User: Which surface of this nuclear transport factor 2 family protein does my 71-residue minibinder cover?

Target: MTEIDLTGIQKIVETATKFLEELKEFAPFGLIFKNGEWIDLATYDDSMDSDKMKSFLIETIVKDFEHETTKFGAVCVNATIKNVGDVIIIYNTSNGKDWYELVYKYEIRGNSVDIIMKNVKY

Starting binder: SRRIRKRFEIVYFDFVFRLQAAKGLDKVSEVSEEDKEEIARAVREFLEEYGDKAGSSAELKVFGFHVRVFF

Co-folded model of the target and the binder:
């Protein structure tokens, strides 16, 4: 995992945490590092549910890697996993082909969000 | 699936949270109202211009932060 990858994952966790603190949920969103710049990816299509947003963002990132200027891509989703509870899942790639999952268990306590466990799935 | 409460808020808060992080602020309430108002205006104008163009995308930059929105 490169410094770019670690920075990207940290940015995503910070963003997701703040969405959970303010709004208690969030829609899937993406992040890419392209031409030395971090670009957030958001959807504004009322016809998409979260599964469709996730798939769309992943496909978009895969296509973006074809330009050879992208060095990191990720999609973050809010989910509930049986026997684990509420999680943030970060689907991430450094090449647009090999995708990895990071799973963070969280709890909402009043107006704050605690990350309870990291890398829950193994 | 997860319900999206307000699409304006998704883009708006993305910028606010990035600005909060860049300024090293612990709480969103510490981001100035002037900066929040500038983000809100930029996002509103952006969505008014591009928000009914289904199947397209457009980019918005505010305070040097970059978001690409898909409609």

Expert: It covers a helical face around target F19 and L23, a strand from E37 to A42, and the loop carrying Y44 and D46. The binder lays its first helix across this surface and pairs its second strand with the target's strand. All structures and changes in binding here are computed, not measured.

User: Does F17M make this a better or a worse binder?

Expert: Neither; it is predicted to stay comparable. In a shifted pose, this helix position keeps target F19 and E22 and trades K18 for L23, so methionine seems an adequate hydrophobic substitute. The start remains the baseline.

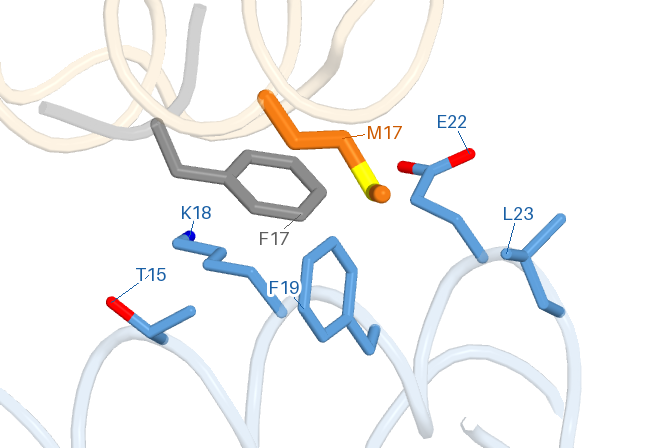
F17M beside target K18, F19, E22 and L23, with the old side chain gray, the new one orange and target residues blue. Each close-up shows one of several predicted models, with close polar atoms joined by dashes; the discussion ignores those that don't recur across predictions.

User: True or false: with R18Y+Q20W, the binder no longer binds as well as the baseline.

Expert: True, it is predicted to bind less well. Binder R18 originally forms a salt bridge with target D40, and Q20 rests against target K18. The variant cannot be placed reliably, so its contacts offer no explanation.

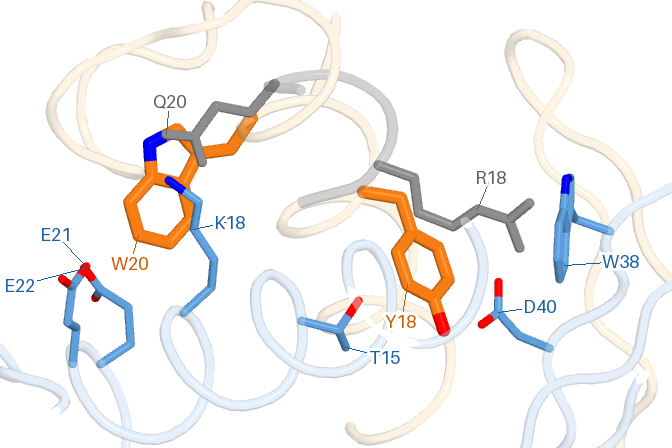
R18Y+Q20W near target T15, K18 and D40.

User: Would it bind better or worse after H66T?

Expert: Far better, by prediction, making this the baseline. Like histidine, threonine hydrogen-bonds to target E37, touches I39 and pairs with the D40 backbone. Its branched side chain favors strands and may steady that pairing. Elsewhere, binder R2 and K6 gain salt bridges to target D46 and E25.

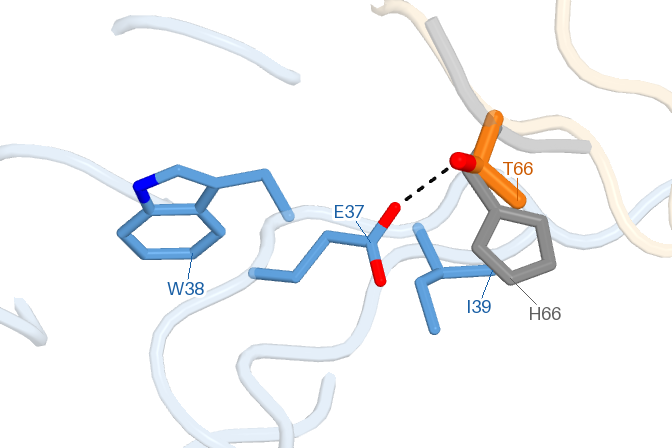
H66T beside target E37, W38 and I39.

User: Does V67L+R68V improve binding?

Expert: No, predicted binding is worse. The strands stay paired, but contact with target L41 passes from binder position 68 to 67, and binder R2 loses its bonds to target Y44 and D46. Neither edit can be blamed alone.

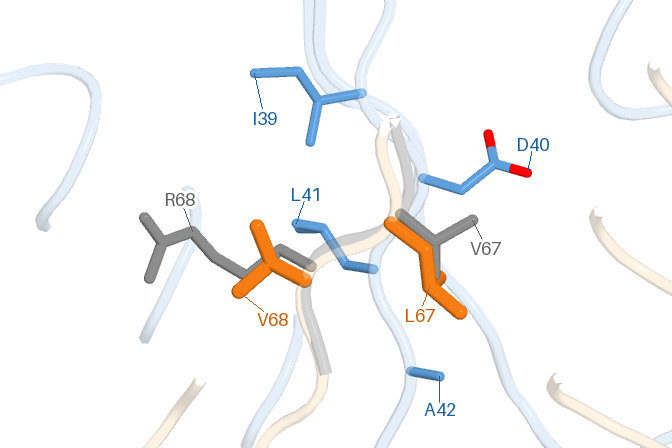
V67L+R68V along target I39, D40, L41 and A42.

User: I'm curious whether R68K leaves the target bound more firmly.

Expert: No, about as firmly in the model. Lysine keeps the backbone bonds to target D40 and A42 and, like arginine, has a long stem to lay against L41. The baseline stands.

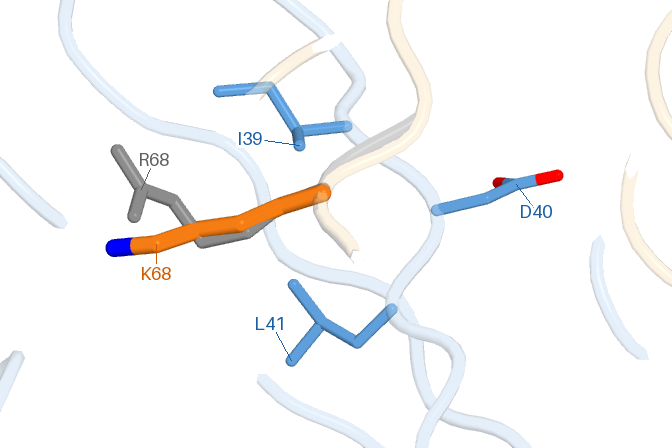
R68K beside target I39, D40 and L41.

User: Does I10V+V67I leave binding unchanged?

Expert: No, predicted binding goes down. The shorter valine on the binder's helix no longer reaches target Y44, while position 67 still meets target D40. The lost packing may matter, though this round doesn't separate the edits.

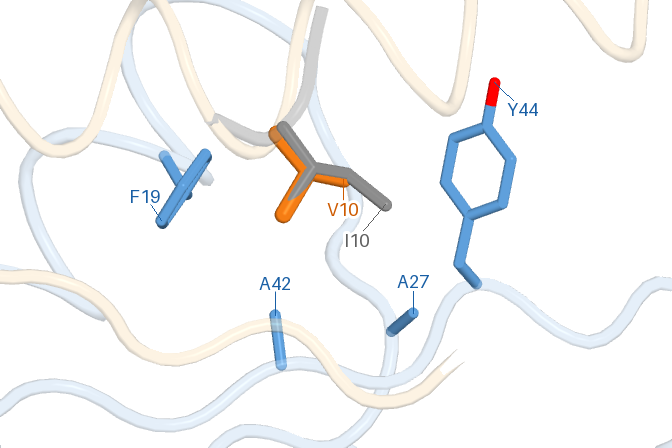
I10V near target F19, A42 and Y44.

User: Is the binder better or worse with F13Y?

Expert: Far worse, according to the prediction. Either ring touches target L23, but the pose moves, and binder R2 and K6 lose contacts with the target's Y44 loop. The added hydroxyl may be hard to accommodate in this sequence.

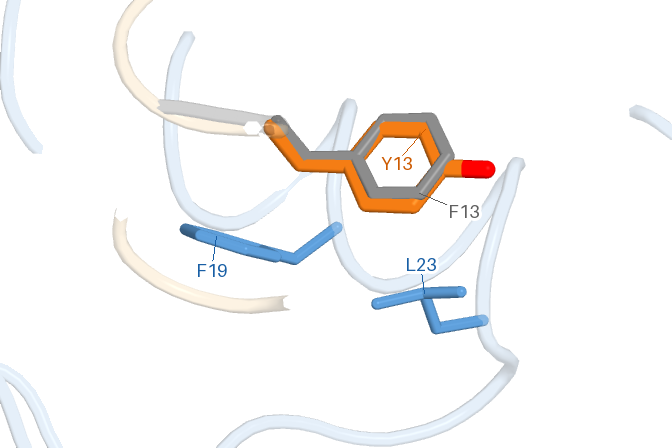
F13Y beside target F19 and L23.

User: True or false: F13Y+D14L binds less well than the baseline.

Expert: False; it is predicted to bind better, and both edits join H66T in the baseline. Leucine removes a negative charge beside target D40 and adds hydrophobic contact with F19. Binder Y13 now meets target F19 and E22 as well as L23. Since F13Y alone does badly, D14L accounts for the recovery, plausibly by relieving repulsion.

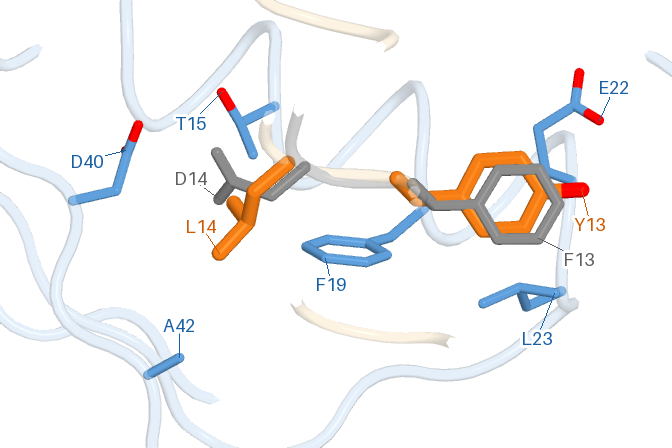
F13Y+D14L among target F19, E22, L23 and D40.

User: Would binding be better or worse after E59K?

Expert: Worse, the prediction suggests. Either residue on the binder's first strand only grazes target I39, so local contacts don't explain it. Farther away, binder R2, K6 and I10 lose contacts with the target's Y44 loop.

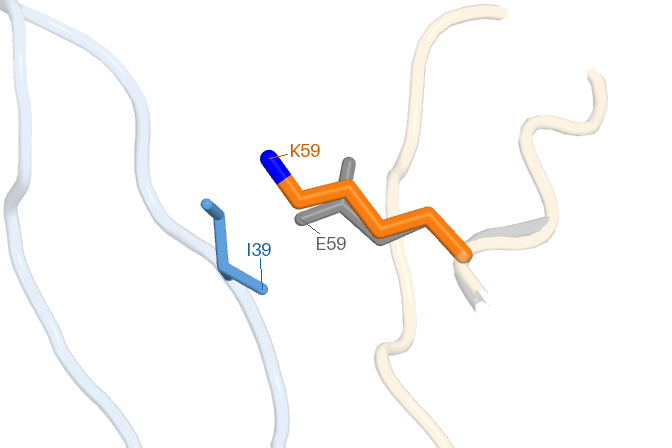
E59K near target I39.

User: Does V67L+F70Y make it bind better?

Expert: No, predicted binding is far worse. Binder Y70 keeps target F56 and T60 but loses L41, which binder L67 now touches. The salt bridge from binder R2 to target D46 also goes. Rearranged packing around target L41 could contribute, but neither edit is isolated.

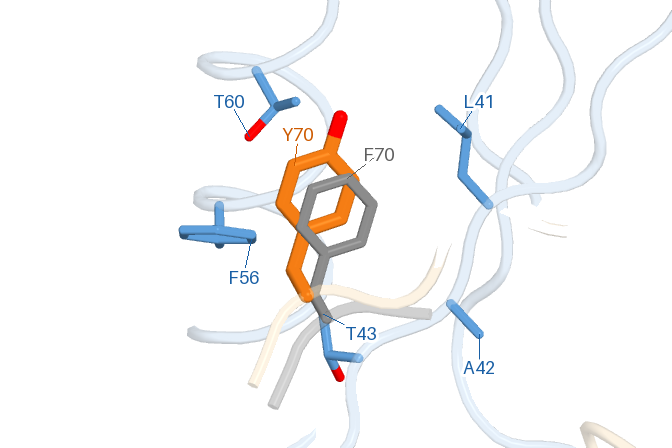
F70Y beside target L41, F56 and T60.

User: Is the target held more firmly with R3Q+Q20F?

Expert: No, just as firmly, by prediction. Binder Q3 hydrogen-bonds with target D46, which arginine only brushes, and binder F20 leans on target K18 as glutamine does. The new bonds may merely replace bonds to water. Neither edit is kept.

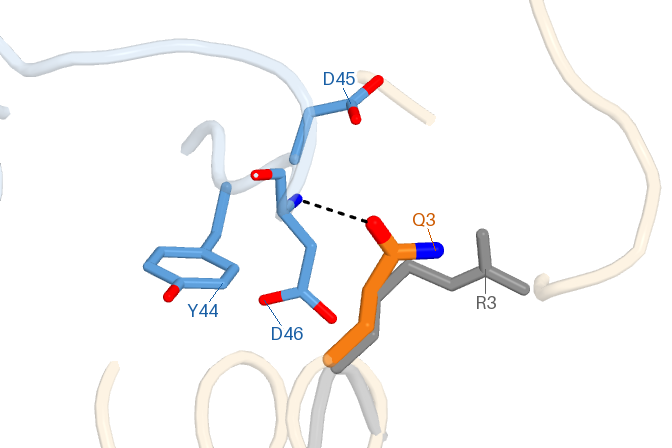
R3Q near target Y44, D45 and D46.

User: Is binding unchanged by R7N?

Expert: No, computed binding falls. Arginine's hydrogen bond to the target Y44 backbone gives way to packing against Y44 and a bond to D46. Binder R2, K6 and I10 lose contacts with that loop, suggesting the shorter side chain supports a less favorable arrangement.

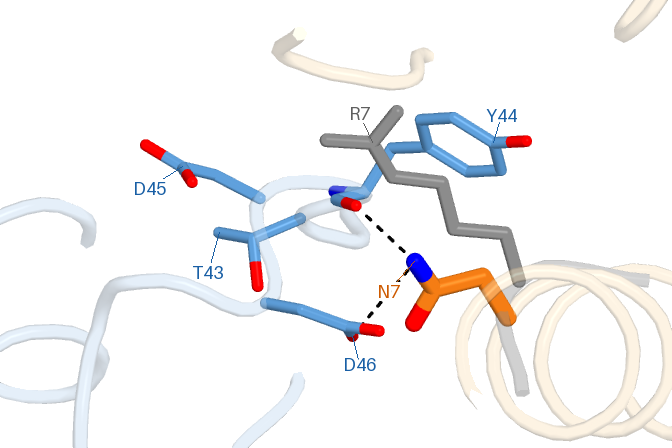
R7N beside target Y44 and D46.

User: Does A21I+F70Y give a better or a worse binder?

Expert: Neither; it is expected to be comparable, so the baseline stays. Isoleucine settles against target E14 and K18, which alanine hardly reaches, and binder Y70 retains target L41, F56 and T60. Tyrosine may be tolerated here, or isoleucine may offset its cost.

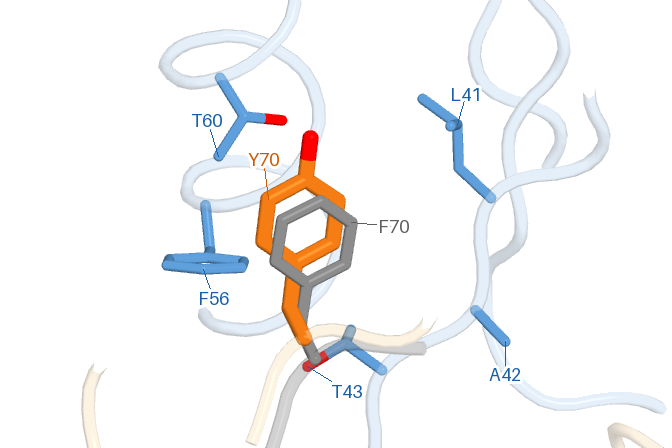
F70Y among target L41, T43, F56 and T60.

User: True or false: F17N+E59Q falls short of the baseline.

Expert: True, modelled binding is weaker. Binder N17 keeps target K18 but gives up F19 and E22, while position 59 still only skims target I39. Losing the ring's hydrophobic cover is the likelier cause, though the edits come together.

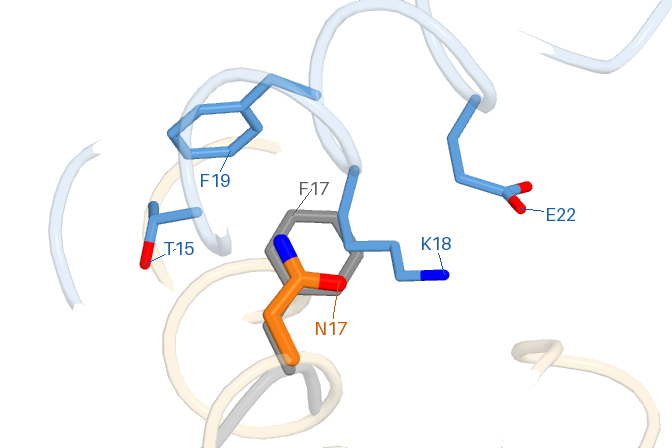
F17N beside target K18, F19 and E22.

User: Better or worse after R2Y+T66L?

Expert: Far worse, in the prediction. The pose shifts and neither new residue keeps a stable contact. Binder position 2 loses target Y44 and D46, while 66 loses target E37, I39 and the D40 backbone pairing. Either loss could matter.

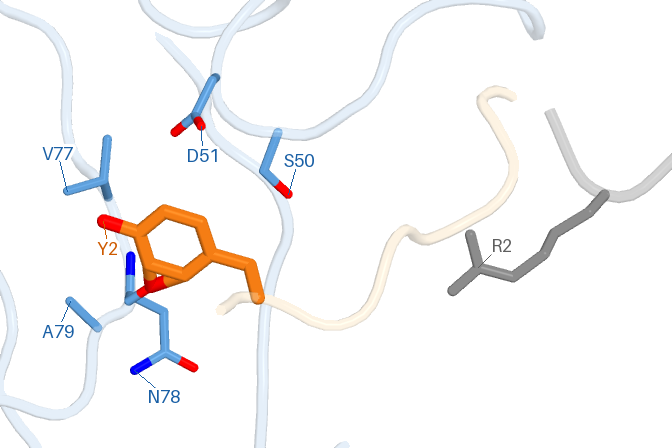
R2Y near target S50, D51, N78 and A79, with the old binder laid onto the new pose.

User: Does L14Y+R18E strengthen binding?

Expert: No, predicted binding drops sharply. Tyrosine adds target T15, F29 and A42 to leucine's contacts but may crowd the site. Glutamate gains a salt bridge to target K11, yet replaces arginine's attraction to target D40 with a like charge.

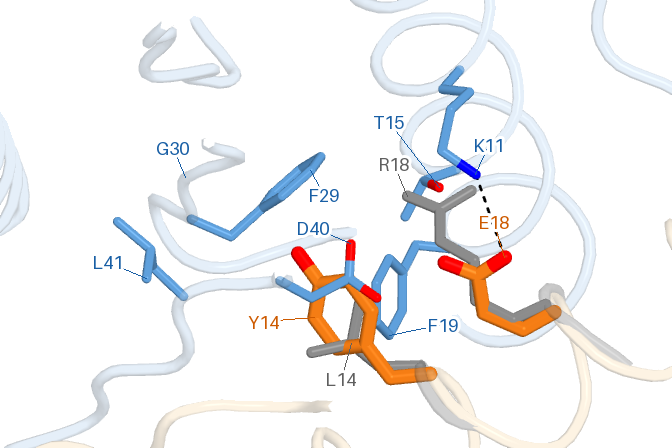
L14Y+R18E among target K11, T15, F19, F29 and D40.

User: I wonder whether L14W holds the target more firmly.

Expert: No, far less firmly, by prediction. Tryptophan keeps target F19, reaches T15, F29 and A42, and hydrogen-bonds to D40. However, binder Y13 loses target E22 and binder Q20 loses target K18, suggesting that the bulk disturbs neighboring packing.

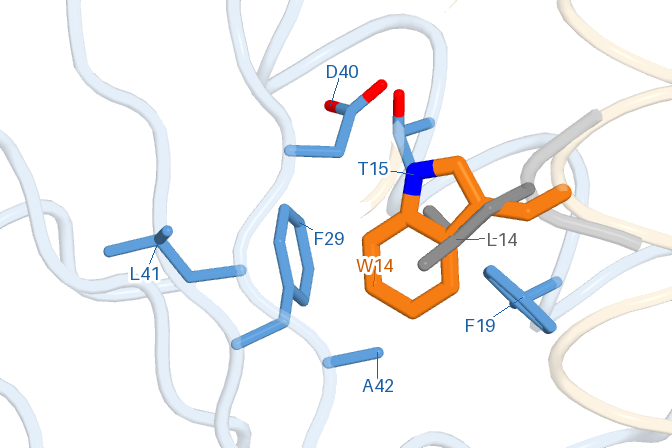
L14W among target T15, F19, F29, D40 and A42.

User: Which design comes out best, and what does this target want?

Expert: H66T+F13Y+D14L, which is predicted to bind far better than the start: SRRIRKRFEIVYYLFVFRLQAAKGLDKVSEVSEEDKEEIARAVREFLEEYGDKAGSSAELKVFGFTVRVFF

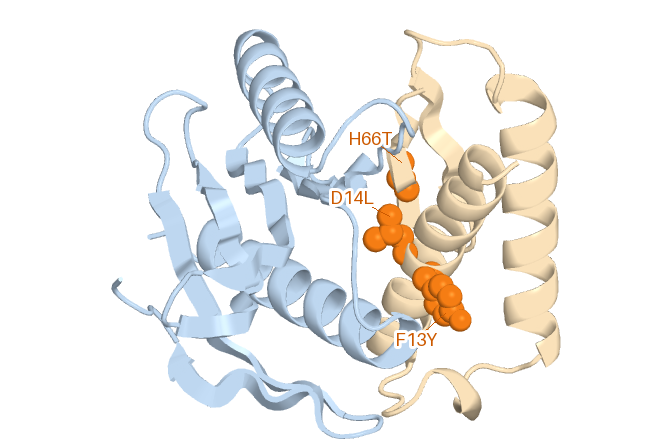
The final complex, with the target pale blue, the binder pale orange and side chains that differ from the start as orange spheres.

The predictions favor a binder strand paired with target D40 and A42, carrying threonine at 66, valine at 67, arginine or lysine at 68, and phenylalanine at 70 against target L41, F56 and T60. On the binder's helix, they favor leucine at 14 and phenylalanine or methionine at 17 over target F19, with arginine at 18 facing target D40. Binder R2, K6, R7 and I10 hold the target's Y44 loop, a grip that many weaker variants partly lose.

They disfavor negative charge near target D40, large rings at binder position 14, shorter side chains at 7 and probably 10, a small polar residue at 17, and tyrosine at 13 without leucine beside it.